The starting design was a 117-residue nanobody modelled against the FAD assembly factor SdhE from Ectothiorhodospiraceae. All structures and shifts in binding described here came from computation, not experiment.

Target sequence: MDTAAVRKRLRWRCRRGTKELDLLLERFLEDRFAQLDSHDQAAFERLLGLEDHFLQDWLIAGQSPTDGELHRIVELIRTTEFSPPR

Starting nanobody, numbered sequentially rather than by an antibody scheme: DVQLVESGGGVVQPGGSLRLSCVASGYPISDLVSGWYRQAPGKEREKVAHILLDGRTYYADSAKGRFTISRDESKNTVYLQMNSLRPEDTAAYYCRALVIYRFRHYWGQGTLVTVSS

Co-folded model of the target and the binder:
């Protein structure tokens, strides 16, 4: 599958309509996604398919998923250092 | 760094109301994702509510319809209005602030709420 097409599709799905989720997801996609193994990449795509209130609870409010693959990708997103927007 | 100080806890009868306050210093609350959490004895800390930078709010199911999170930027304060209190709402209540692009969070020391007849 074309990597550019995959990244464009994922970028669209990262746009959740809140500044906080958009920042975390888009920055993670840009800065770290390509460096993940295939297992973690699939988990990120799976995370993007979930409803926003789950993402709010896990990425913003500090709660943890019970699913192990989602838990791991949420931890990776939350522990990745990002530069402030320019 | 951000410092958070909670107040407004106390003892109240079931069906009563309390308003918790969390005063932030060191950072404007308009730039913080703020939230309220609680921990009952022997239980894990759980989210009650959080408020995003644009003012959008999210509530735990146990809080919906009874609790309201809000903020007053002029006082650098976030509030939790708690109505229709039940004995199961008895807990230490904690304020949390998140600086989103650093993914750094800060906690207050808590304020105790006891709901008993």
């Amino acid at each position: 599958m074309d990597t550019a097409a995959v990244r464009k599709r994922l970028r669209w799905r990262c746009r959740r309509g809140t500044k906080e989720l958009d920042l975390l997801l888009e920055r993670f996609l840009e800065d770290r996604f390509a460096q993940l193994d295939s297992h973690d990449q699939a988990a990120f795509e799976r995370l993007l398919g979930l409803e926003d209130h789950f993402l709010q609870d896990w990425l913003i409010a500090g709660q943890s998923p019970t699913d192990g693959e989602l838990h791991r990708i949420v931890e990776l997103i939350r522990t990745t250092e990002f530069s402030p927007p320019r | 760094d951000v410092q958070l100080v909670e107040s407004g806890g106390g003892v109240v009868q079931p069906g009563g109301s309390l308003r918790l306050s969390c005063v932030a210093s060191g950072y404007p609350i308009s730039d913080l994702v703020s939230g309220w959490y609680r921990q009952a004895p022997g239980k894990e800390r759980e989210k009650v509510a959080h408020i995003l930078l644009d003012g959008r709010t999210y509530y735990a199911d146990s809080a919906k319809g009874r609790f309201t999170i809000s903020r007053d930027e002029s006082k650098n304060t976030v509030y939790l209005q708690m109505n229709s209190l039940r004995p199961e709402d008895t807990a230490a209540y904690y304020c949390r602030a998140l600086v989103i692009y650093r993914f750094r969070h800060y906690w207050g020391q808590g304020t105790l709420v006891t709901v008993s007849s």

The nanobody's Val33, Leu52, Leu53 and Ile100 gathered around the target's Glu20, while its His50, Leu52 and Tyr58 met target Gln56. In the CDR3 loop, Arg96 hydrogen-bonded to the backbone of target Ile60, and Leu98 rested against the same residue. From the framework, Lys47 formed a salt bridge with target Asp57.

Round 1 combined Leu52→His and Tyr101→Arg, and predicted affinity decreased sharply. Leu52 had nestled against target Thr18, Glu20 and Gln56, and Tyr101 against target Leu23, Pro84 and Pro85. More polar side chains may have spoiled this packing, but the variant could not be placed reliably.

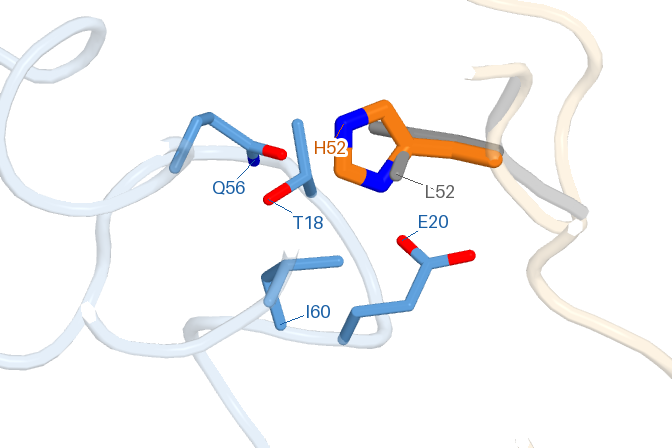
Leu52→His is laid onto the earlier pose near target Thr18, Glu20 and Gln56, with the old side chain gray, the new one orange and target residues blue. Only one of the repeated predictions is pictured each time, with dashes for its possible hydrogen bonds; the text follows the consensus of the predictions, so the two can differ.

In round 2, Leu53→Phe with Arg96→Lys gave a far poorer predicted binder. Leu53 had held target Glu20 through packing and a backbone hydrogen bond, while Arg96 had bonded to target Ile60. No dependable pose emerged, so either the bulkier ring or the shorter cation could have been responsible.

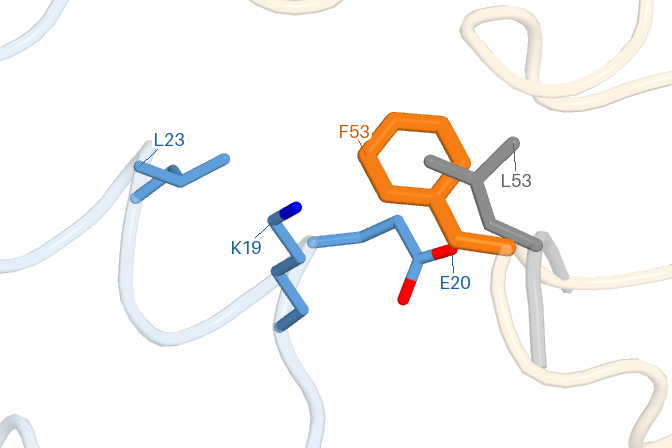
Leu53→Phe is shown beside target Lys19, Glu20 and Leu23.

Round 3 introduced His105→Gln in CDR3, which was predicted to improve binding and became the current lead. Neither side chain touched the target consistently, and the binder's Phe103 lost its contact with target Leu24, so the contacts did not explain the gain.

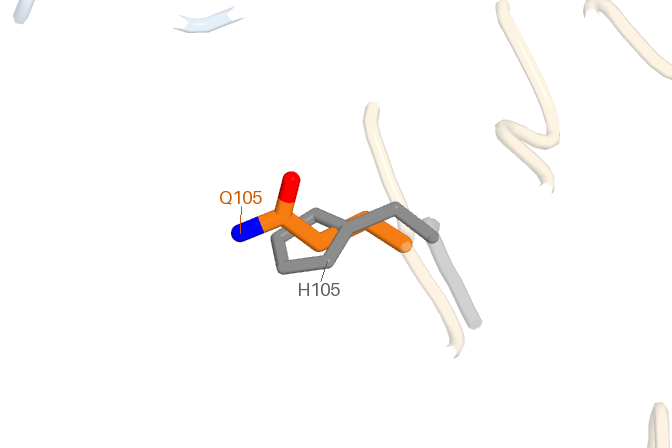
His105→Gln is shown with no target residue close enough to draw.

Pro28→Thr, in round 4, left predicted affinity essentially unchanged and was not kept. This CDR1 position made no lasting target contact with either side chain, which probably explained its tolerance.

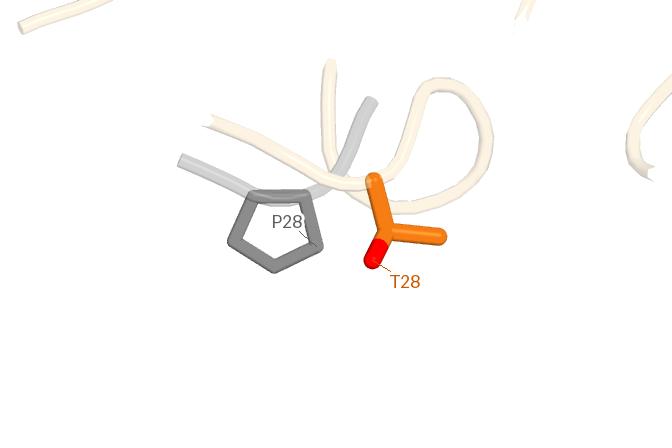
Pro28→Thr appears without any nearby target residue.

With Val33→Leu and Leu98→Val, the round 5 design was predicted to bind much worse. Val33 had lain against target Glu20 and Leu98 against target Ile60, and the variant found no convincing placement. Both changes preserved hydrophobic character, suggesting that size or shape mattered at one site or both.

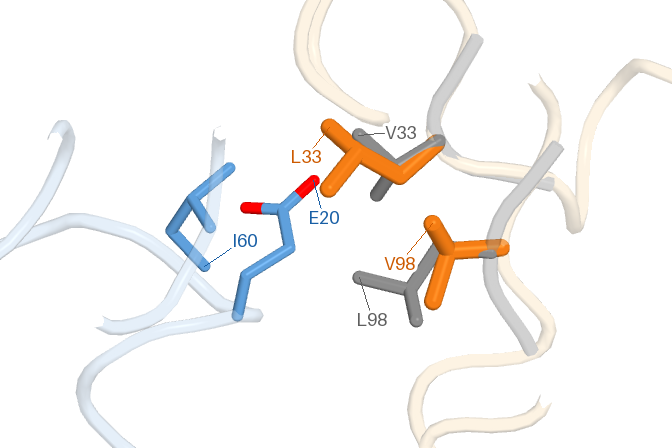
Val33→Leu and Leu98→Val are shown with target Glu20 and Ile60.

Round 6 made Arg96→Lys alone, and predicted affinity decreased steeply. Lysine retained the positive charge and the hydrogen bond to the backbone of target Ile60, so no lost contact accounted for the result. Arginine's longer reach and flat guanidinium group, with several hydrogen-bond donors, may have suited this backbone better.

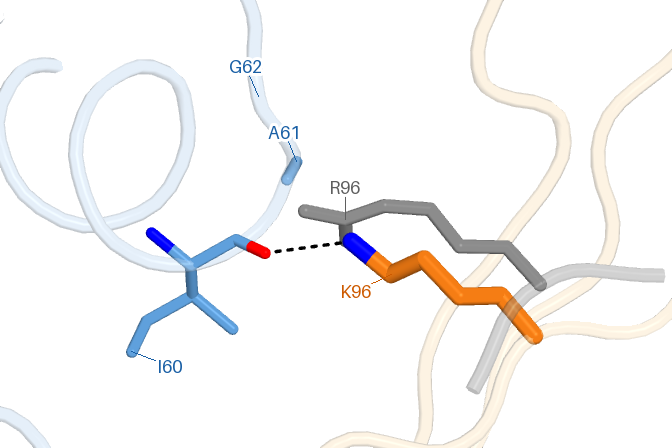
Arg96→Lys is shown beside target Ile60, Ala61 and Gly62.

Arg96→Tyr and Phe103→Glu, paired in round 7, were predicted to impair binding severely. They replaced the arginine bonded to target Ile60 and a ring that lay against target Arg78. There was no trustworthy pose to inspect, although round 6 suggested that losing the arginine could have sufficed.

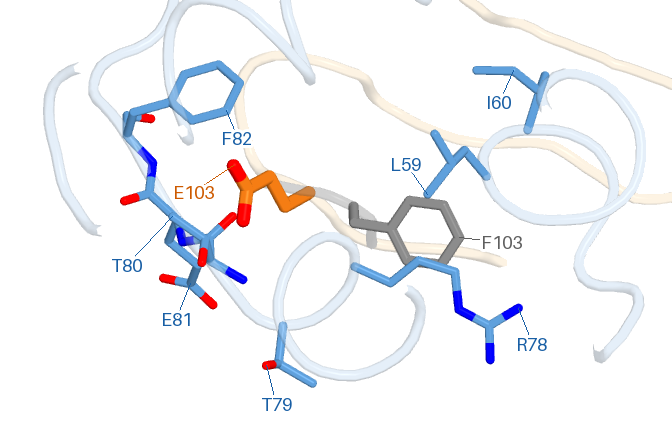
Phe103→Glu is laid onto the earlier pose near target Leu59, Ile60, Arg78 and Phe82.

In round 8, Leu52→Phe produced a much poorer predicted binder. Leucine had fitted among target Thr18, Glu20 and Gln56, whereas the variant had no well-defined position on the target. A rigid aromatic ring was probably too large for that space.

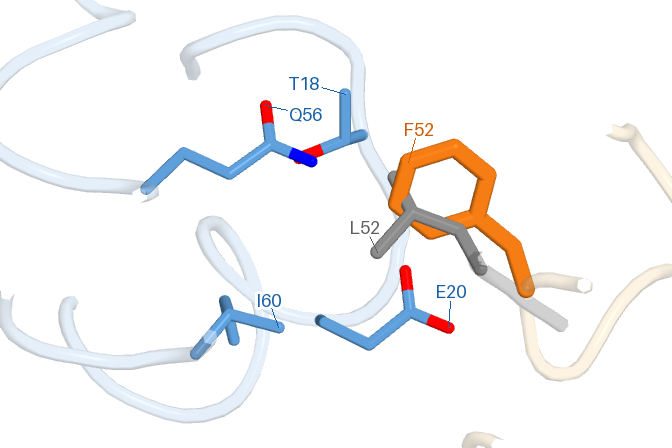
Leu52→Phe is shown among target Thr18, Glu20, Gln56 and Ile60.

Round 9 brought together Tyr101→Glu, Arg102→Ile and the reversion Gln105→His, and predicted affinity stayed about level. Position 101 gave up packing against target Leu23, Pro84 and Pro85 and a backbone bond to target Phe82, and its backbone bonded to target Arg27 instead. Ile102 settled against target Phe82 and Pro84, where arginine had only grazed target Glu81. Target Leu24 exchanged the binder's Ile100 for Phe103 as a partner, and position 105 still made no lasting contact. Gains and losses may have cancelled, and the current lead stood.

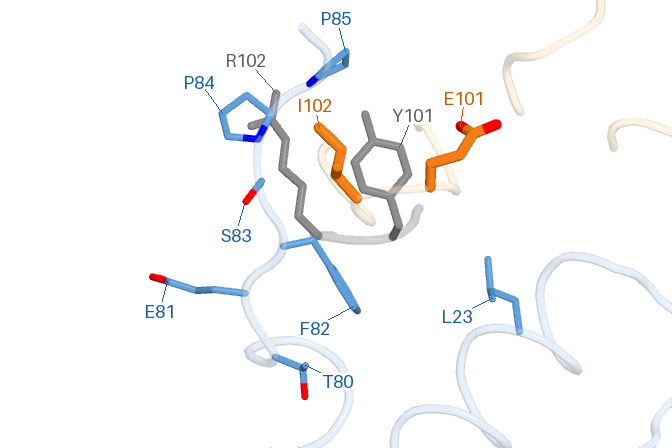
Tyr101→Glu and Arg102→Ile are shown with target Leu23 and the stretch from Thr80 to Pro85.

Round 10 paired Tyr101→Glu with Phe103→Leu, and predicted affinity increased. Glu101 lost the tyrosine's contacts and only brushed target Lys19, Leu23 and Arg27, though the two basic residues plausibly welcomed its negative charge. Leu103 lay against target Leu24 and Phe82, a suitably hydrophobic setting, where phenylalanine had met target Arg78. Neither change could be credited alone, and both entered the current lead.

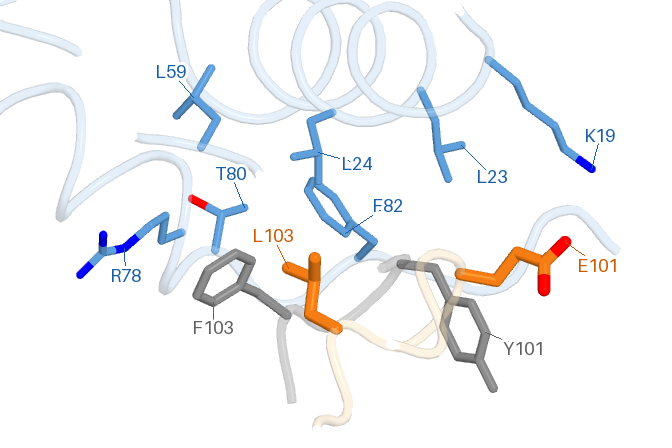
Tyr101→Glu and Phe103→Leu are shown with target Lys19, Leu23, Leu24, Arg78 and Phe82.

The round 11 design, carrying Ser30→Lys, Thr57→Ala and Val99→Asp, was predicted to bind better and became the current lead. None of these positions touched the target steadily, before or after. Elsewhere, the binder's Leu98 and Ile100 gained packing against target Phe82, and its Gln105 hydrogen-bonded to the backbone of target Ser83, while its Leu103 left target Leu24. The benefit was probably indirect, perhaps a shift in CDR3, and could not be assigned to one change.

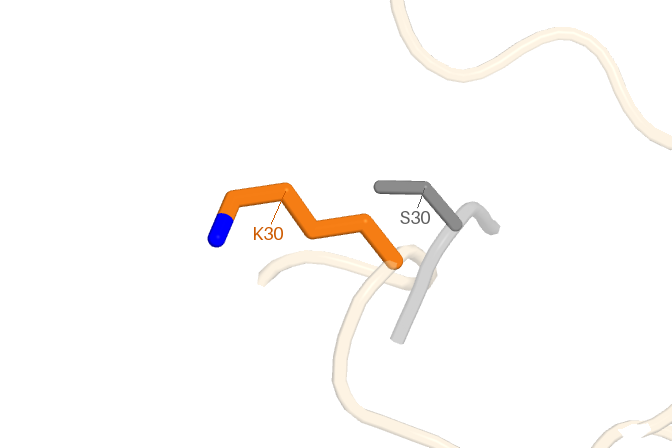
Ser30→Lys is shown with no target residue in drawing range.

In round 12, Val33→Glu, Arg96→Phe and Leu103→Tyr greatly decreased predicted affinity. With no credible pose, only the old contacts offered clues. Glu33 would have put a negative charge beside target Glu20, and Phe96 could not have supplied the arginine's hydrogen bonds, which by now reached the backbones of target Ile60 and Phe82. Tyr103 also added bulk where leucine had met target Phe82.

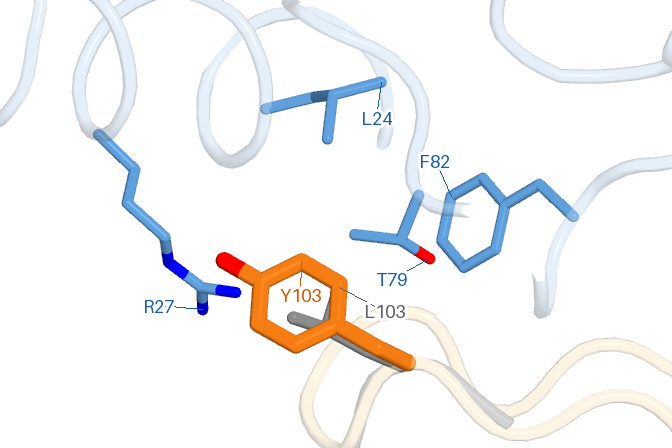
Leu103→Tyr is laid onto the earlier pose near target Leu24, Arg27, Thr79 and Phe82.

Leu98→Thr, in round 13, was predicted to impair binding substantially. Leucine had pressed against target Phe82, whereas threonine merely skimmed target Ile60. The binder's Ile100, Gln105 and Trp107 also lost contacts with target Phe82, Ser83 and Pro85, respectively. A small polar residue apparently could not support the packing around the target's C-terminal segment.

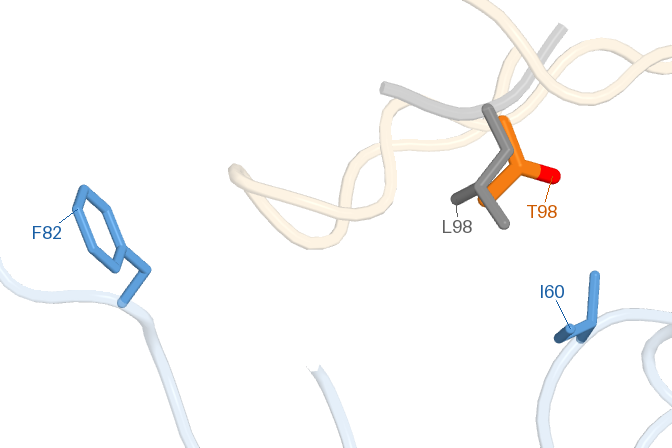
Leu98→Thr is shown with target Ile60 and Phe82.

Round 14 tried Leu98→Val, which gave a poorer predicted binder. Valine kept the contact with target Phe82, although the binder's Lys47 lost one with target Gln63. Since valine resembles threonine in shape but cost less, hydrophobicity seemed to matter here, with leucine's extra length a further advantage.

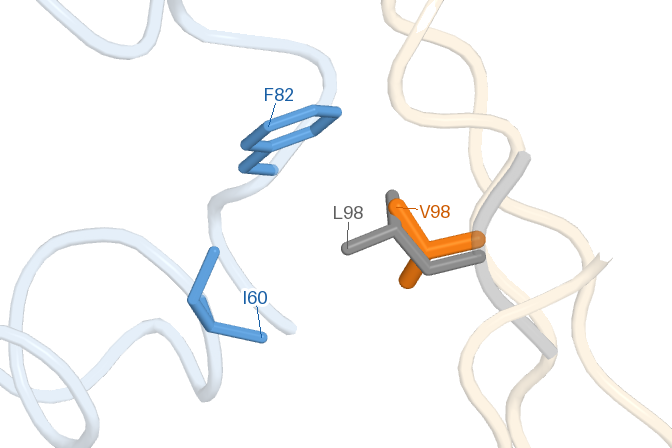
Leu98→Val is shown with target Ile60 and Phe82.

With Leu53→Phe and Glu101→Asp in round 15, predicted affinity decreased. Phe53 preserved the contacts with target Glu20 and added packing against target Lys19. Glu101 had formed a salt bridge with that lysine in the current lead, but aspartate only grazed target Leu23, Arg27 and Phe82. The contacts gained in round 11 also disappeared. The shorter acid may have lacked the necessary reach, though a cost from the ring could not be excluded.

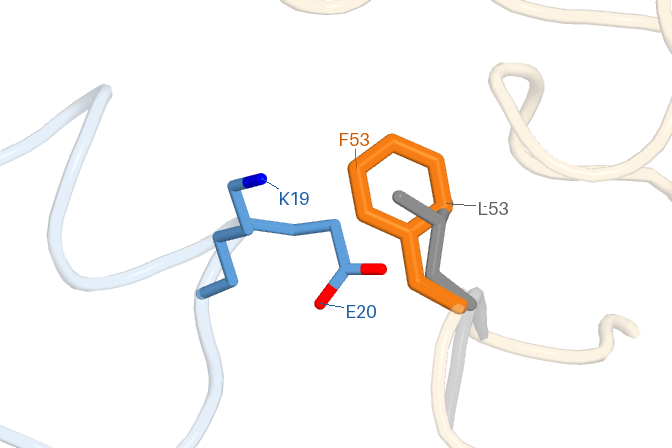
Leu53→Phe is shown beside target Lys19 and Glu20.

Round 16 combined Tyr58→Phe and Arg96→Asp, and the design was predicted to bind far worse. It could not be docked with any certainty. Phenylalanine retained the ring that had met target Gln56, so the likelier cause was aspartate, which could not donate the arginine's hydrogen bonds to the target backbone.

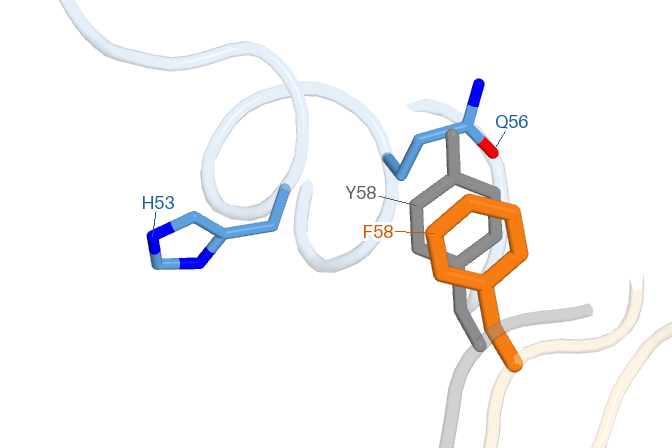
Tyr58→Phe is shown with target His53 and Gln56.

In round 17, Val33→Leu and Arg96→Phe yielded a far poorer predicted binder. Again no reliable pose emerged. Leucine may have crowded target Glu20, and phenylalanine lacked the donors to bond with target Ile60 and Phe82, but their effects could not be separated.

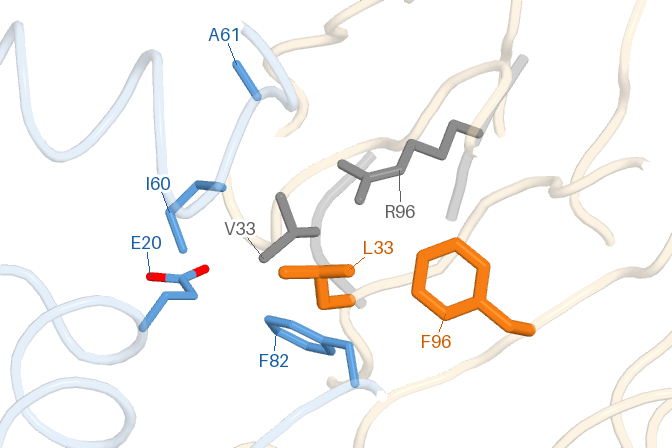
Val33→Leu and Arg96→Phe are shown with target Glu20, Ile60, Ala61 and Phe82.

The best design overall was the one from round 11, predicted to bind far better than the start, with moderate confidence in its modelled interface. It carried Ser30→Lys, Thr57→Ala, Val99→Asp, Tyr101→Glu, Phe103→Leu and His105→Gln.

Final sequence: DVQLVESGGGVVQPGGSLRLSCVASGYPIKDLVSGWYRQAPGKEREKVAHILLDGRAYYADSAKGRFTISRDESKNTVYLQMNSLRPEDTAAYYCRALDIERLRQYWGQGTLVTVSS

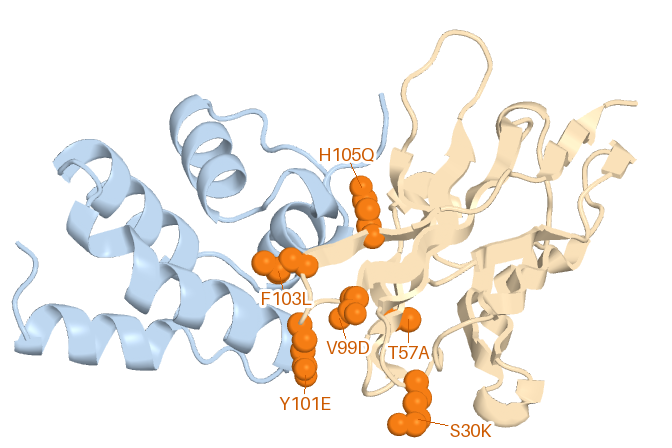
The final complex is shown with the target pale blue, the binder pale orange and the side chains that differ from the start as orange spheres.

The predictions favored a binder that kept its hold around target Glu20, Gln56 and Ile60 while engaging the C-terminal segment around target Phe82. Single changes gave the clearest preferences in the binder: arginine at 96 to bond with the target backbone, leucine at 52 beside target Thr18 and Glu20, leucine at 98 against target Phe82, and glutamine at 105, which ultimately bonded to the backbones of target Glu81 and Ser83. Combined changes gave weaker support for glutamate at 101 near target Lys19, leucine at 103 against target Phe82, and retaining Val33 and Leu53 beside target Glu20. The unchanged framework added salt bridges from Lys47 to target Asp57 and from Glu44 to target Arg86. The predictions argued against replacing the binder's Arg96, even with lysine, putting an aromatic ring at position 52, or making position 98 shorter or polar.